# Antibody changes around an aspartate of dihydroorotate dehydrogenase

An aspartate sits in a loop of dihydroorotate dehydrogenase from Alphaproteobacteria, and four side chains of our starting antibody converge on it. On one side of that loop are strands bearing aromatic residues and glutamates, and on the other are helices bearing arginines. Every structure and binding effect described here is computed rather than measured.

The target, possibly a single domain of the enzyme: MQGVCLIYTCWPNADTAGQAAARVVEEGLCACANILPGMTSVYRWQGEIETGQECVALFKTSIAGAPALRERLLALHPHDEPAILALPVDASASSASFLDWVVAHSAGS

The starting antibody Fv: VH: EVQLQQSGAELVKPGASVKLSCTASGFTSTSPFIHWVKQRPEQGLEWIGRINTKKGDTRYDPKFQGKATITADTSSNSAYLQVSSLTSEDTAVYYCARVVRPNHPWDYWGQGTSVTVSS VL: DIQMTQTTSSLSASLGDRVTISCRASQDVYSNVNWYQQKPDGTVKLLIYYTDNLQSGVPSRFSGSGSGTDYSLTISNLEQEDVATYFCQQKHEGRYTFGGGTKLEIK

Co-folded model of the target and the binder:
């Protein structure tokens, strides 16, 4: 049984995230993406806490297709080492018809 | 403090090769990549390629495929650029650069290494 | 392959002036344009990242703007220390390209 994962990513702005999302959906690497503008990142730099304004994009894809999606997102991303994190989806706790839809519209379907 | 220290100036003959070094010191950056850039006299900047210093994989601009070779030594925190079959067009200043700060492009550059190819 | 064009290769201005340096991409680069300053001694520093974000430690008289294919760097209240060459940069498909540079001099 093919599973679904949610790919959590951070982008410098919504335009960059939107361009990447449009391309990977068009290329069939994921079923859909959600663009969440207005994210504040918090991190430590040289002993101090810094903040930055960023954008989150969430990609819904099959576990089988996730490696290809990751490589494509790495190529599209403006950062050298972007945040790209795969979160497996609990099938028993999720909407079954939605999971089927994601698998049908992802790589490895 | 974070620094990128590059090797000293080189005077070399056509047809030879040169190997330049870039040594990172200070605190750990968020990116394992070291980038190399070429600047001919009175001209712009050209990206040569980069190496992931932890994994060793490289990527090159097509113009430099077969001309440049980028390597790294993780034990010394250094990256190297070798330029082969030198001609007068290789006379340039060569920079290394990297991302140190999260969510930034190349925020640290080495001081540059001048290479002069003279017959 | 994306080309970055800075049509003005050199520019002369007076202290206190406002100057604008332009950069045009051969296709949409989605605001992923960075600006670097190269001082006469060869030192290179990041000024502006991702179109309009000011790098820490850079004076507020520097600003960036643009979208699509057209981007610019503006220096207000020009100072002697601003004598430098300015380069735009973009990343696309894992590769980087730079504009040809604009050399700024004080007259």
């Amino acid at each position: 049984m093919q599973g679904v994962c949610l790919i959590y990513t951070c982008w410098p702005n919504a335009d960059t995230a939107g361009q990447a999302a449009a391309r990977v959906v068009e290329e069939g690497l994921c079923a859909c993406a959600n663009i969440l503008p207005g994210m504040t990142s918090v991190y430590r730099w040289q002993g101090e806490i810094e903040t930055g304004q960023e954008c989150v994009a969430l990609f819904k894809t099959s576990i089988a297709g996730a490696p290809a999606l990751r490589e494509r997102l790495l190529a599209l991303h403006p950062h050298d080492e972007p945040a790209i994190l795969a979160l497996p989806v609990d099938a028993s706790a999720s909407s079954a018809s939605f999971l089927d839809w994601v698998v049908a519209h992802s790589a490895g379907s | 403090e974070v620094q990128l220290q590059q090797s000293g100036a080189e005077l070399v003959k056509p047809g030879a090769s040169v190997k330049l070094s870039c040594t990172a010191s200070g605190f750990t950056s968020t990116s394992p990549f070291i980038h190399w850039v070429k600047q001919r006299p009175e001209q712009g900047l050209e990206w040569i390629g980069r190496i992931n210093t932890k994994k060793g994989d490289t990527r090159y601009d097509p113009k430099f495929q077969g001309k440049a070779t980028i390597t790294a030594d993780t034990s010394s925190n250094s990256a190297y650029l070798q330029v082969s079959s030198l001609t007068s067009e290789d006379t340039a200043v060569y920079y290394c650069a990297r991302v140190v700060r999260p969510n930034h492009p190349w925020d640290y550059w080495g001081q540059g290494t001048s290479v002069t190819v003279s017959s | 392959d994306i080309q970055m064009t800075q049509t003005t290769s050199s520019l002369s201005a007076s202290l206190g002036d406002r100057v604008t340096i332009s950069c045009r991409a051969s296709q949409d680069v989605y605001s992923n344009v960075n600006w670097y300053q190269q001082k006469p001694d060869g030192t290179v520093k990041l000024l502006i990242y991702y179109t309009d974000n000011l790098q820490s430690g850079v004076p507020s008289r520097f600003s960036g703007s643009g979208s699509g294919t057209d981007y610019s760097l503006t220096i207000s209240n020009l100072e002697q220390e601003d004598v430098a060459t300015y380069f735009c940069q973009q990343k696309h498909e894992g590769r980087y390209t730079f504009g040809g540079g604009t050399k700024l001099e004080i007259k």

Numbering runs sequentially along each chain and follows no antibody scheme. Antibody residues are labelled heavy or light, and the aspartate is target D80. Each mutant is made from the current lead, initially the starting antibody, and compared with it.

1. Heavy P32L and heavy F33E change two neighbours in CDR-H1, where the proline lies against target E81 and the phenylalanine against target D80. The predicted effect is negative. The mutant cannot be placed reliably on the target, so its contacts are unknown. A glutamate beside two acids may be repelled, or the loop may miss its rigid proline, but the pair cannot tell us which.

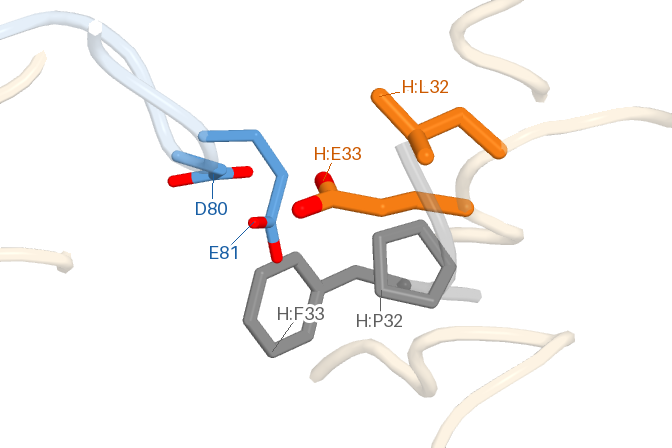
Heavy F33E and P32L near target D80 and E81, with old side chains in gray, new ones in orange and target residues in blue. Only one of the repeated predictions is pictured each time, with dashes for its possible hydrogen bonds; only those that persist from model to model count as bonds in the text.

2. Light H92D replaces a CDR-L3 histidine that only grazes target R23, on a helix. Computed binding goes up, and this mutant becomes the current lead. The aspartate forms a salt bridge with R23, while light Y30 and N32 give up their contacts with target T16. A short, polar side chain seems to suit this spot, though the charge need not be the whole reason.

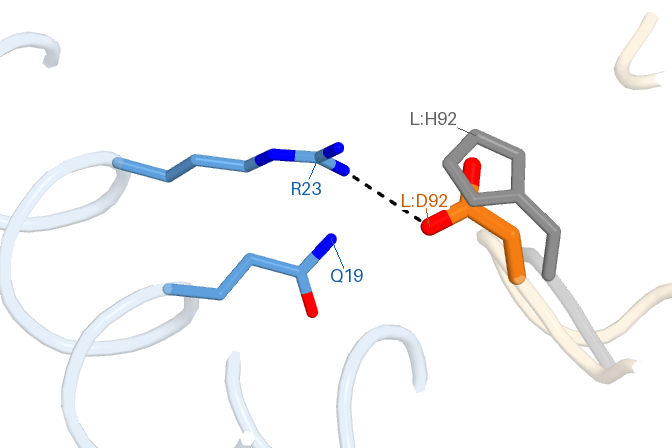
Light H92D beside target Q19 and R23.

3. Light Y30E swaps out a CDR-L1 tyrosine that rests on target D15 and Q19. The result is a large predicted loss, with no dependable model of the complex. The ring probably provides a broad surface against the helix that glutamate cannot match, and a negative charge near D15 may add to the cost.

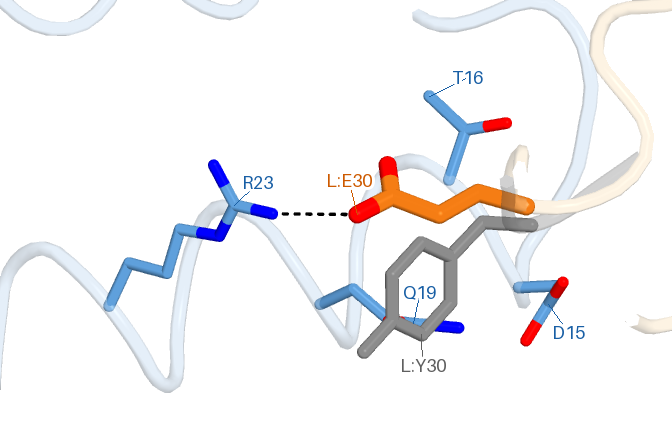
Light Y30E with target D15, T16, Q19 and R23.

4. Heavy T30E alters a CDR-H1 threonine in marginal contact with target E81. Predicted binding is essentially unchanged, and the current lead stays. The glutamate makes just as little contact, so the position probably lies too far out for its charge to matter much.

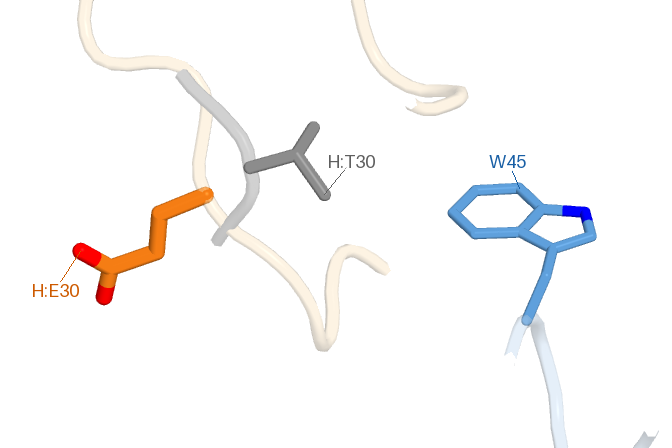
Heavy T30E shown with target W45.

5. Light D92N turns the aspartate paired with target R23 into a neutral amide of similar shape. The mutant scores about level with the current lead and is not kept. The salt bridge is gone, and the asparagine merely brushes target Q19. This suggests that small size and polarity matter more here than the charge pair, perhaps through an effect on the loop's shape.

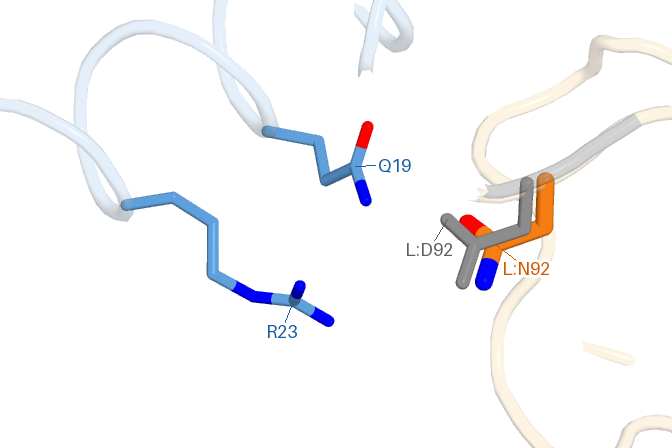
Light D92N beside target Q19 and R23.

6. Light Y50N shortens a CDR-L2 tyrosine that lies across target P12, P78 and H79. This mutant is predicted to bind worse, and its position on the target is uncertain. Proline and histidine rings make good partners for an aromatic face, and asparagine is probably too small to cover all three.

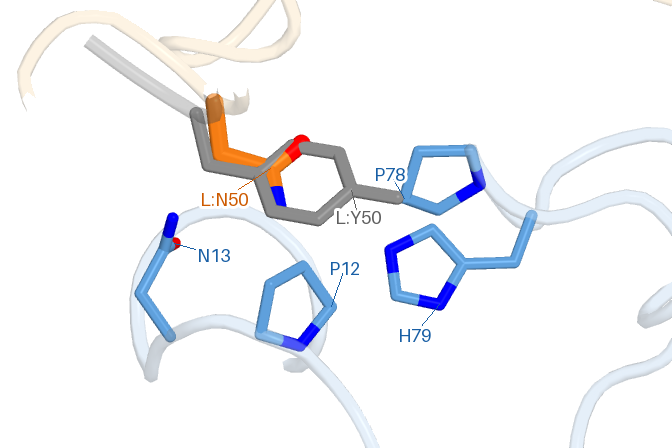
Light Y50N with target P12, N13, P78 and H79.

7. Heavy R101K changes a CDR-H3 arginine that leans on target W45 and forms a salt bridge with target E50. Computed binding hardly moves, so the arginine stays. Lysine keeps both interactions. Nearby, heavy N103 gains a hydrogen bond to target H79, and heavy P102 loses contact with target Y43. Either long, positive side chain appears able to do the job.

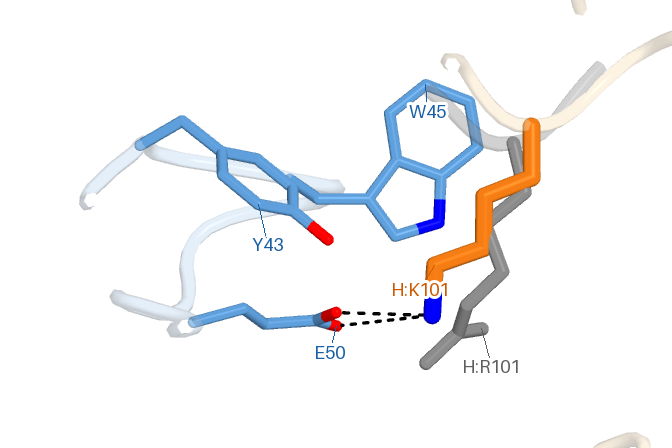
Heavy R101K with target Y43, W45 and E50.

8. Heavy F33I comes together with heavy H104R. The phenylalanine sits against target D80, while the CDR-H3 histidine has no lasting contact with the target. The pair brings a predicted gain, and both changes enter the current lead. Isoleucine still packs against D80, and the arginine just reaches target Y43 and H79. A better fit at 33 or extra positive charge near an acidic surface could be responsible, but the contacts do not settle it.

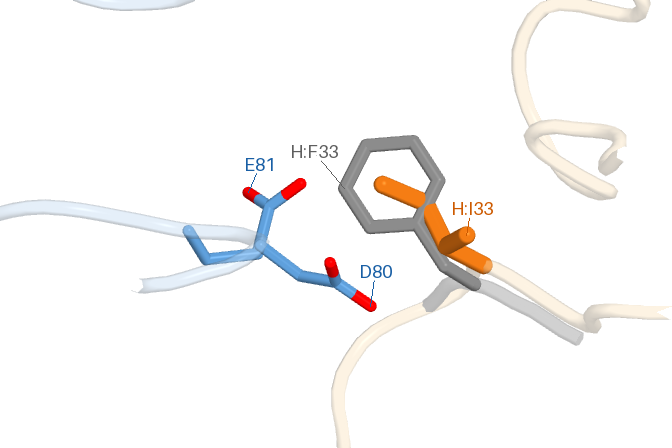
Heavy F33I beside target D80 and E81.

9. Light N32T replaces a CDR-L1 asparagine that touches target P78. The predicted effect is neutral, and the change is dropped. Threonine contacts both P78 and target T16, light Y30 also picks up T16, and light S31 gains a backbone hydrogen bond with target N13. More contacts do not necessarily add up to better predicted binding.

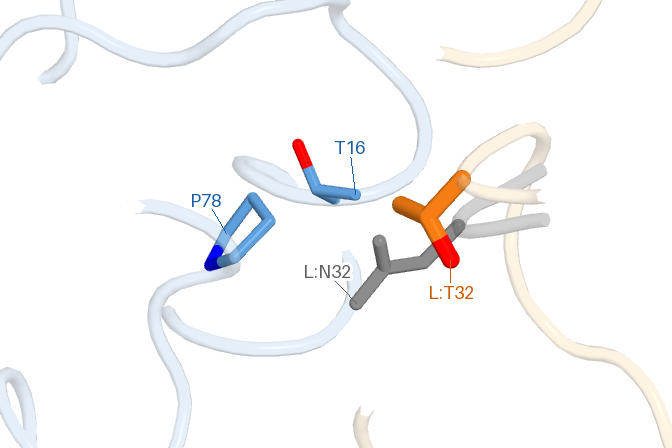
Light N32T with target T16 and P78.

10. Heavy N103K lengthens a CDR-H3 asparagine that hydrogen-bonds to target E54 and touches target H79. The mutant scores above the current lead and takes its place. Lysine forms a salt bridge with E54 and packs along Y43, E54 and H79. It likely suits this spot in two ways, with a hydrocarbon stem for the rings and a charged tip for the acid.

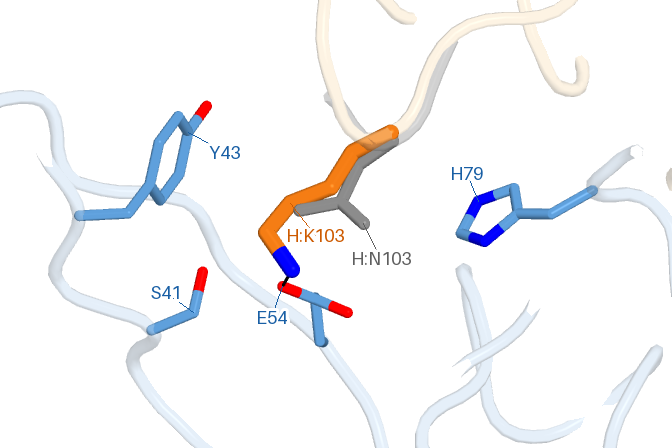
Heavy N103K with target S41, Y43, E54 and H79.

11. Light K91R changes a CDR-L3 lysine that rests on target P78 and hydrogen-bonds to the backbone of target H77 and H79. Computed binding goes down. Arginine keeps the P78 contact and adds a salt bridge with target D80, but its backbone partners are now L74 and H77. The compact lysine tip may fit this loop better than arginine's broad, flat one, and the new charge pair apparently does not compensate.

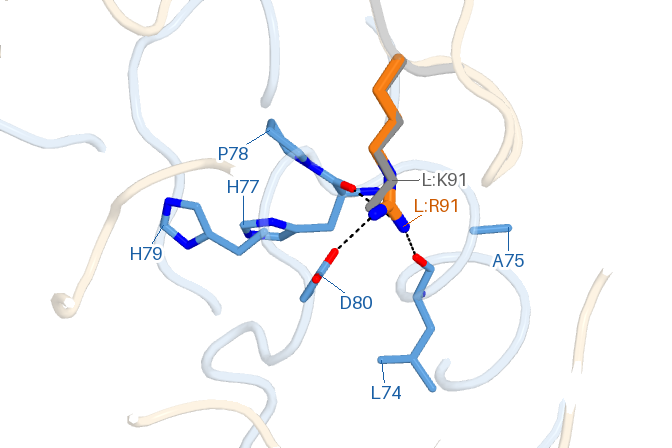
Light K91R with target L74, A75 and the stretch from H77 to D80.

12. Light S31L and light Y96K replace two hydrogen-bonding residues: the CDR-L1 serine bonds to and packs against target D15, and the CDR-L3 tyrosine bonds to target D80. The predicted effect is strongly negative. Both bonds disappear, leaving leucine in faint contact with target N13 and D15, and lysine with P78 and D80. Light Y30, Y50 and K91 gain contacts, to no avail. Well-placed hydroxyls probably serve these aspartates, though the loss cannot be divided between the changes.

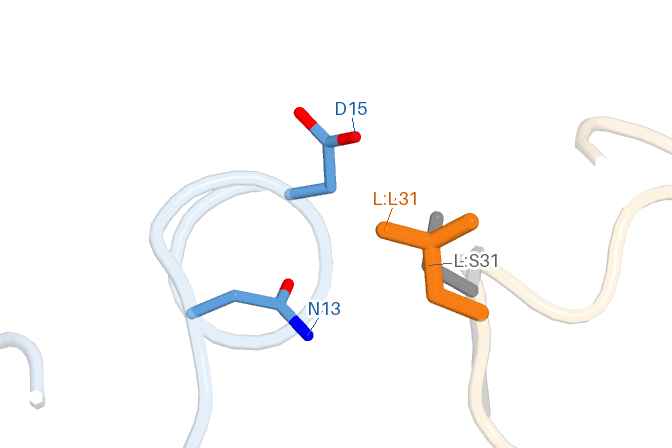
Light S31L beside target N13 and D15.

13. Heavy I33F restores the original ring where isoleucine meets target D80, and heavy P102S replaces a CDR-H3 proline that lies on target Y43 and W45. Together they score below the current lead. Phenylalanine still contacts D80, and heavy S31 gains a hydrogen bond to it. However, the new serine at 102 has no stable contact, and heavy V100 comes away from W45. Lost packing on the aromatic patch is a plausible cause, although the reversal at 33 may contribute.

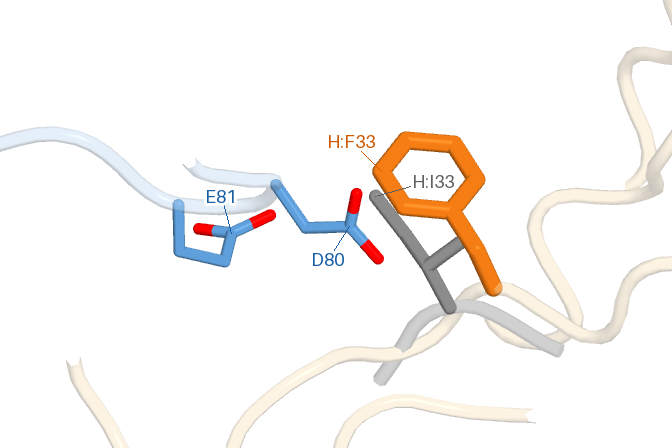
Heavy I33F beside target D80 and E81.

14. Heavy W106H shrinks a CDR-H3 tryptophan that scarcely reaches target D80. The outcome is a predicted loss. Histidine makes no consistent contact with the target, but so small a difference explains little. The tryptophan may instead support the loop or the pairing of the heavy and light chains.

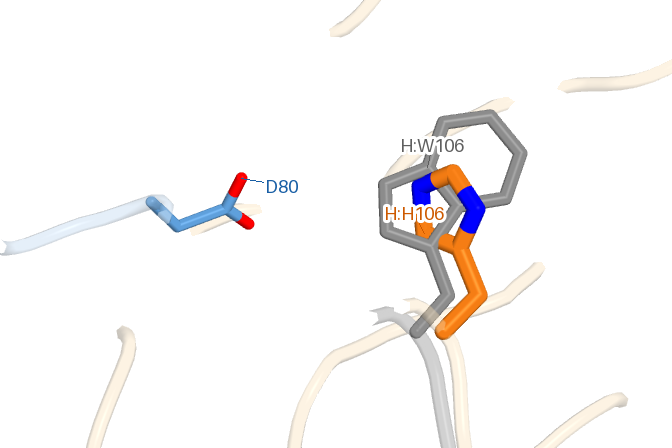
Heavy W106H near target D80.

15. Light D92V puts a branched, nonpolar side chain in place of the aspartate paired with target R23. The mutant is predicted to bind worse, and valine finds no steady partner on the target. Since asparagine also gives up the salt bridge without a predicted penalty, the likelier problem is lost polarity or a shape that disturbs the loop.

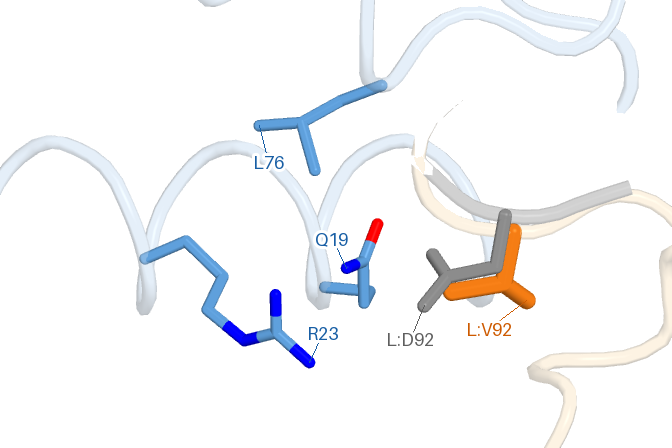
Light D92V with target Q19, R23 and L76.

16. Heavy P102L and light Y30G change the proline on target Y43 and W45 and the tyrosine on target D15 and Q19. Computed binding falls. Leucine holds Y43 but loses W45. Glycine trades the ring's packing for a backbone-to-backbone hydrogen bond with target T16, and light D28 gains a backbone hydrogen bond with Q19. Both changes give up packing, so either could account for the drop.

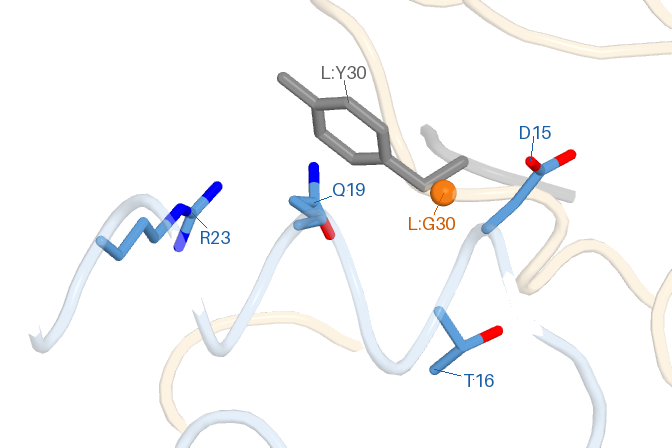
Light Y30G with target D15, T16, Q19 and R23.

17. Heavy S31N alters a CDR-H1 serine at the fringe of target D80 and E81, while light D92G removes the side chain that pairs with target R23. This mutant scores far below the current lead. The asparagine stays as marginal as the serine, and glycine has no lasting target contact. A loosened CDR-L3 is a reasonable suspect, but neither change is tested alone.

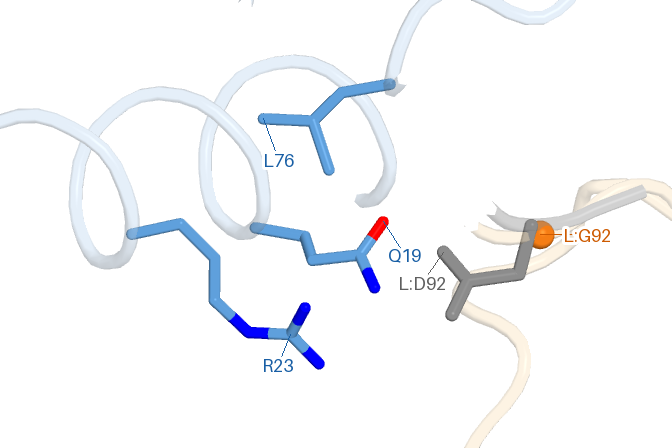
Light D92G with target Q19, R23 and L76.

18. Light E93F replaces a CDR-L3 glutamate that forms salt bridges with both target R23 and R72, and whose backbone hydrogen-bonds to that of target A75. Computed binding goes down sharply. The ring packs against both arginines and target L76, but the salt bridges and the backbone bond are lost. Packing appears to be a poor substitute for an acid between two positive charges.

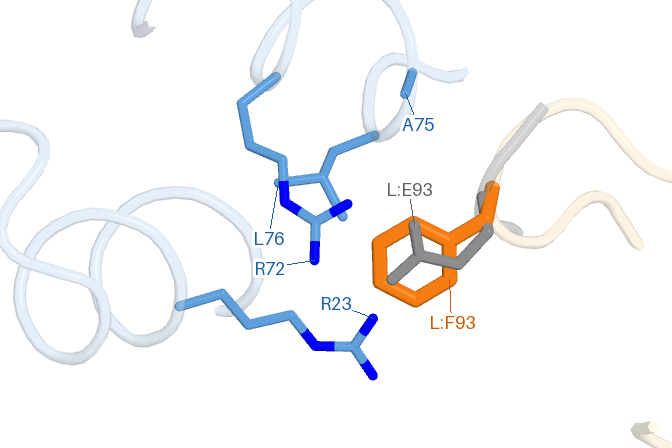
Light E93F with target R23, R72, A75 and L76.

The best design overall is mutant 10, which carries heavy F33I, N103K and H104R along with light H92D. It is predicted to bind far better than the starting antibody, and its interface is modelled with confidence.

Its sequence: VH: EVQLQQSGAELVKPGASVKLSCTASGFTSTSPIIHWVKQRPEQGLEWIGRINTKKGDTRYDPKFQGKATITADTSSNSAYLQVSSLTSEDTAVYYCARVVRPKRPWDYWGQGTSVTVSS VL: DIQMTQTTSSLSASLGDRVTISCRASQDVYSNVNWYQQKPDGTVKLLIYYTDNLQSGVPSRFSGSGSGTDYSLTISNLEQEDVATYFCQQKDEGRYTFGGGTKLEIK

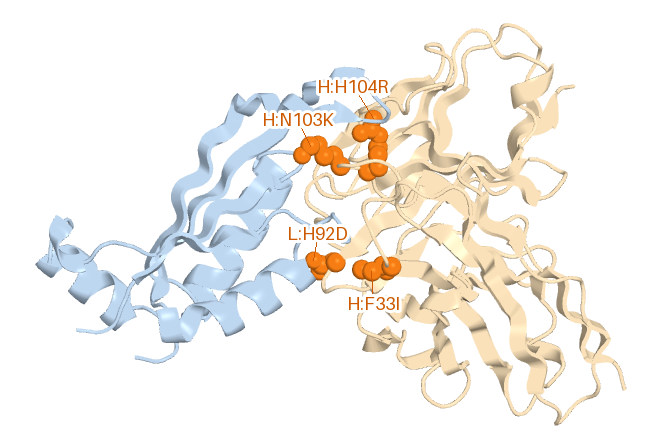
The final complex, with the target in pale blue, the antibody in pale orange and the side chains that differ from the start as orange spheres.

So what does this target want? At its central loop, the predictions favor an aromatic ring at light 50 over target P12, P78 and H79, and lysine over arginine at light 91 to meet the backbone. In the best model, target D80 takes hydrogen bonds from heavy H35 and light Y96, with heavy I33 and V99 packed around it.

Along the strands, the predictions favor long, positive side chains: lysine at heavy 103 for target E54, and arginine or lysine at heavy 101 for target E50. Heavy P102 covers Y43 and W45 and looks worth keeping, though it is only ever changed alongside another residue. The helices call for different chemistry: glutamate at light 93 between target R23 and R72, a small polar aspartate or asparagine at light 92, and tyrosine at light 30 against D15 and Q19, with light S31 bonding to D15.

The predictions argue against shrinking light Y30, light Y50 or heavy W106, putting nonpolar residues at light 92 or 93, and removing the hydroxyls of light S31 and Y96 together. Heavy 30 and light 32 each tolerate the one substitution tried, with no predicted benefit.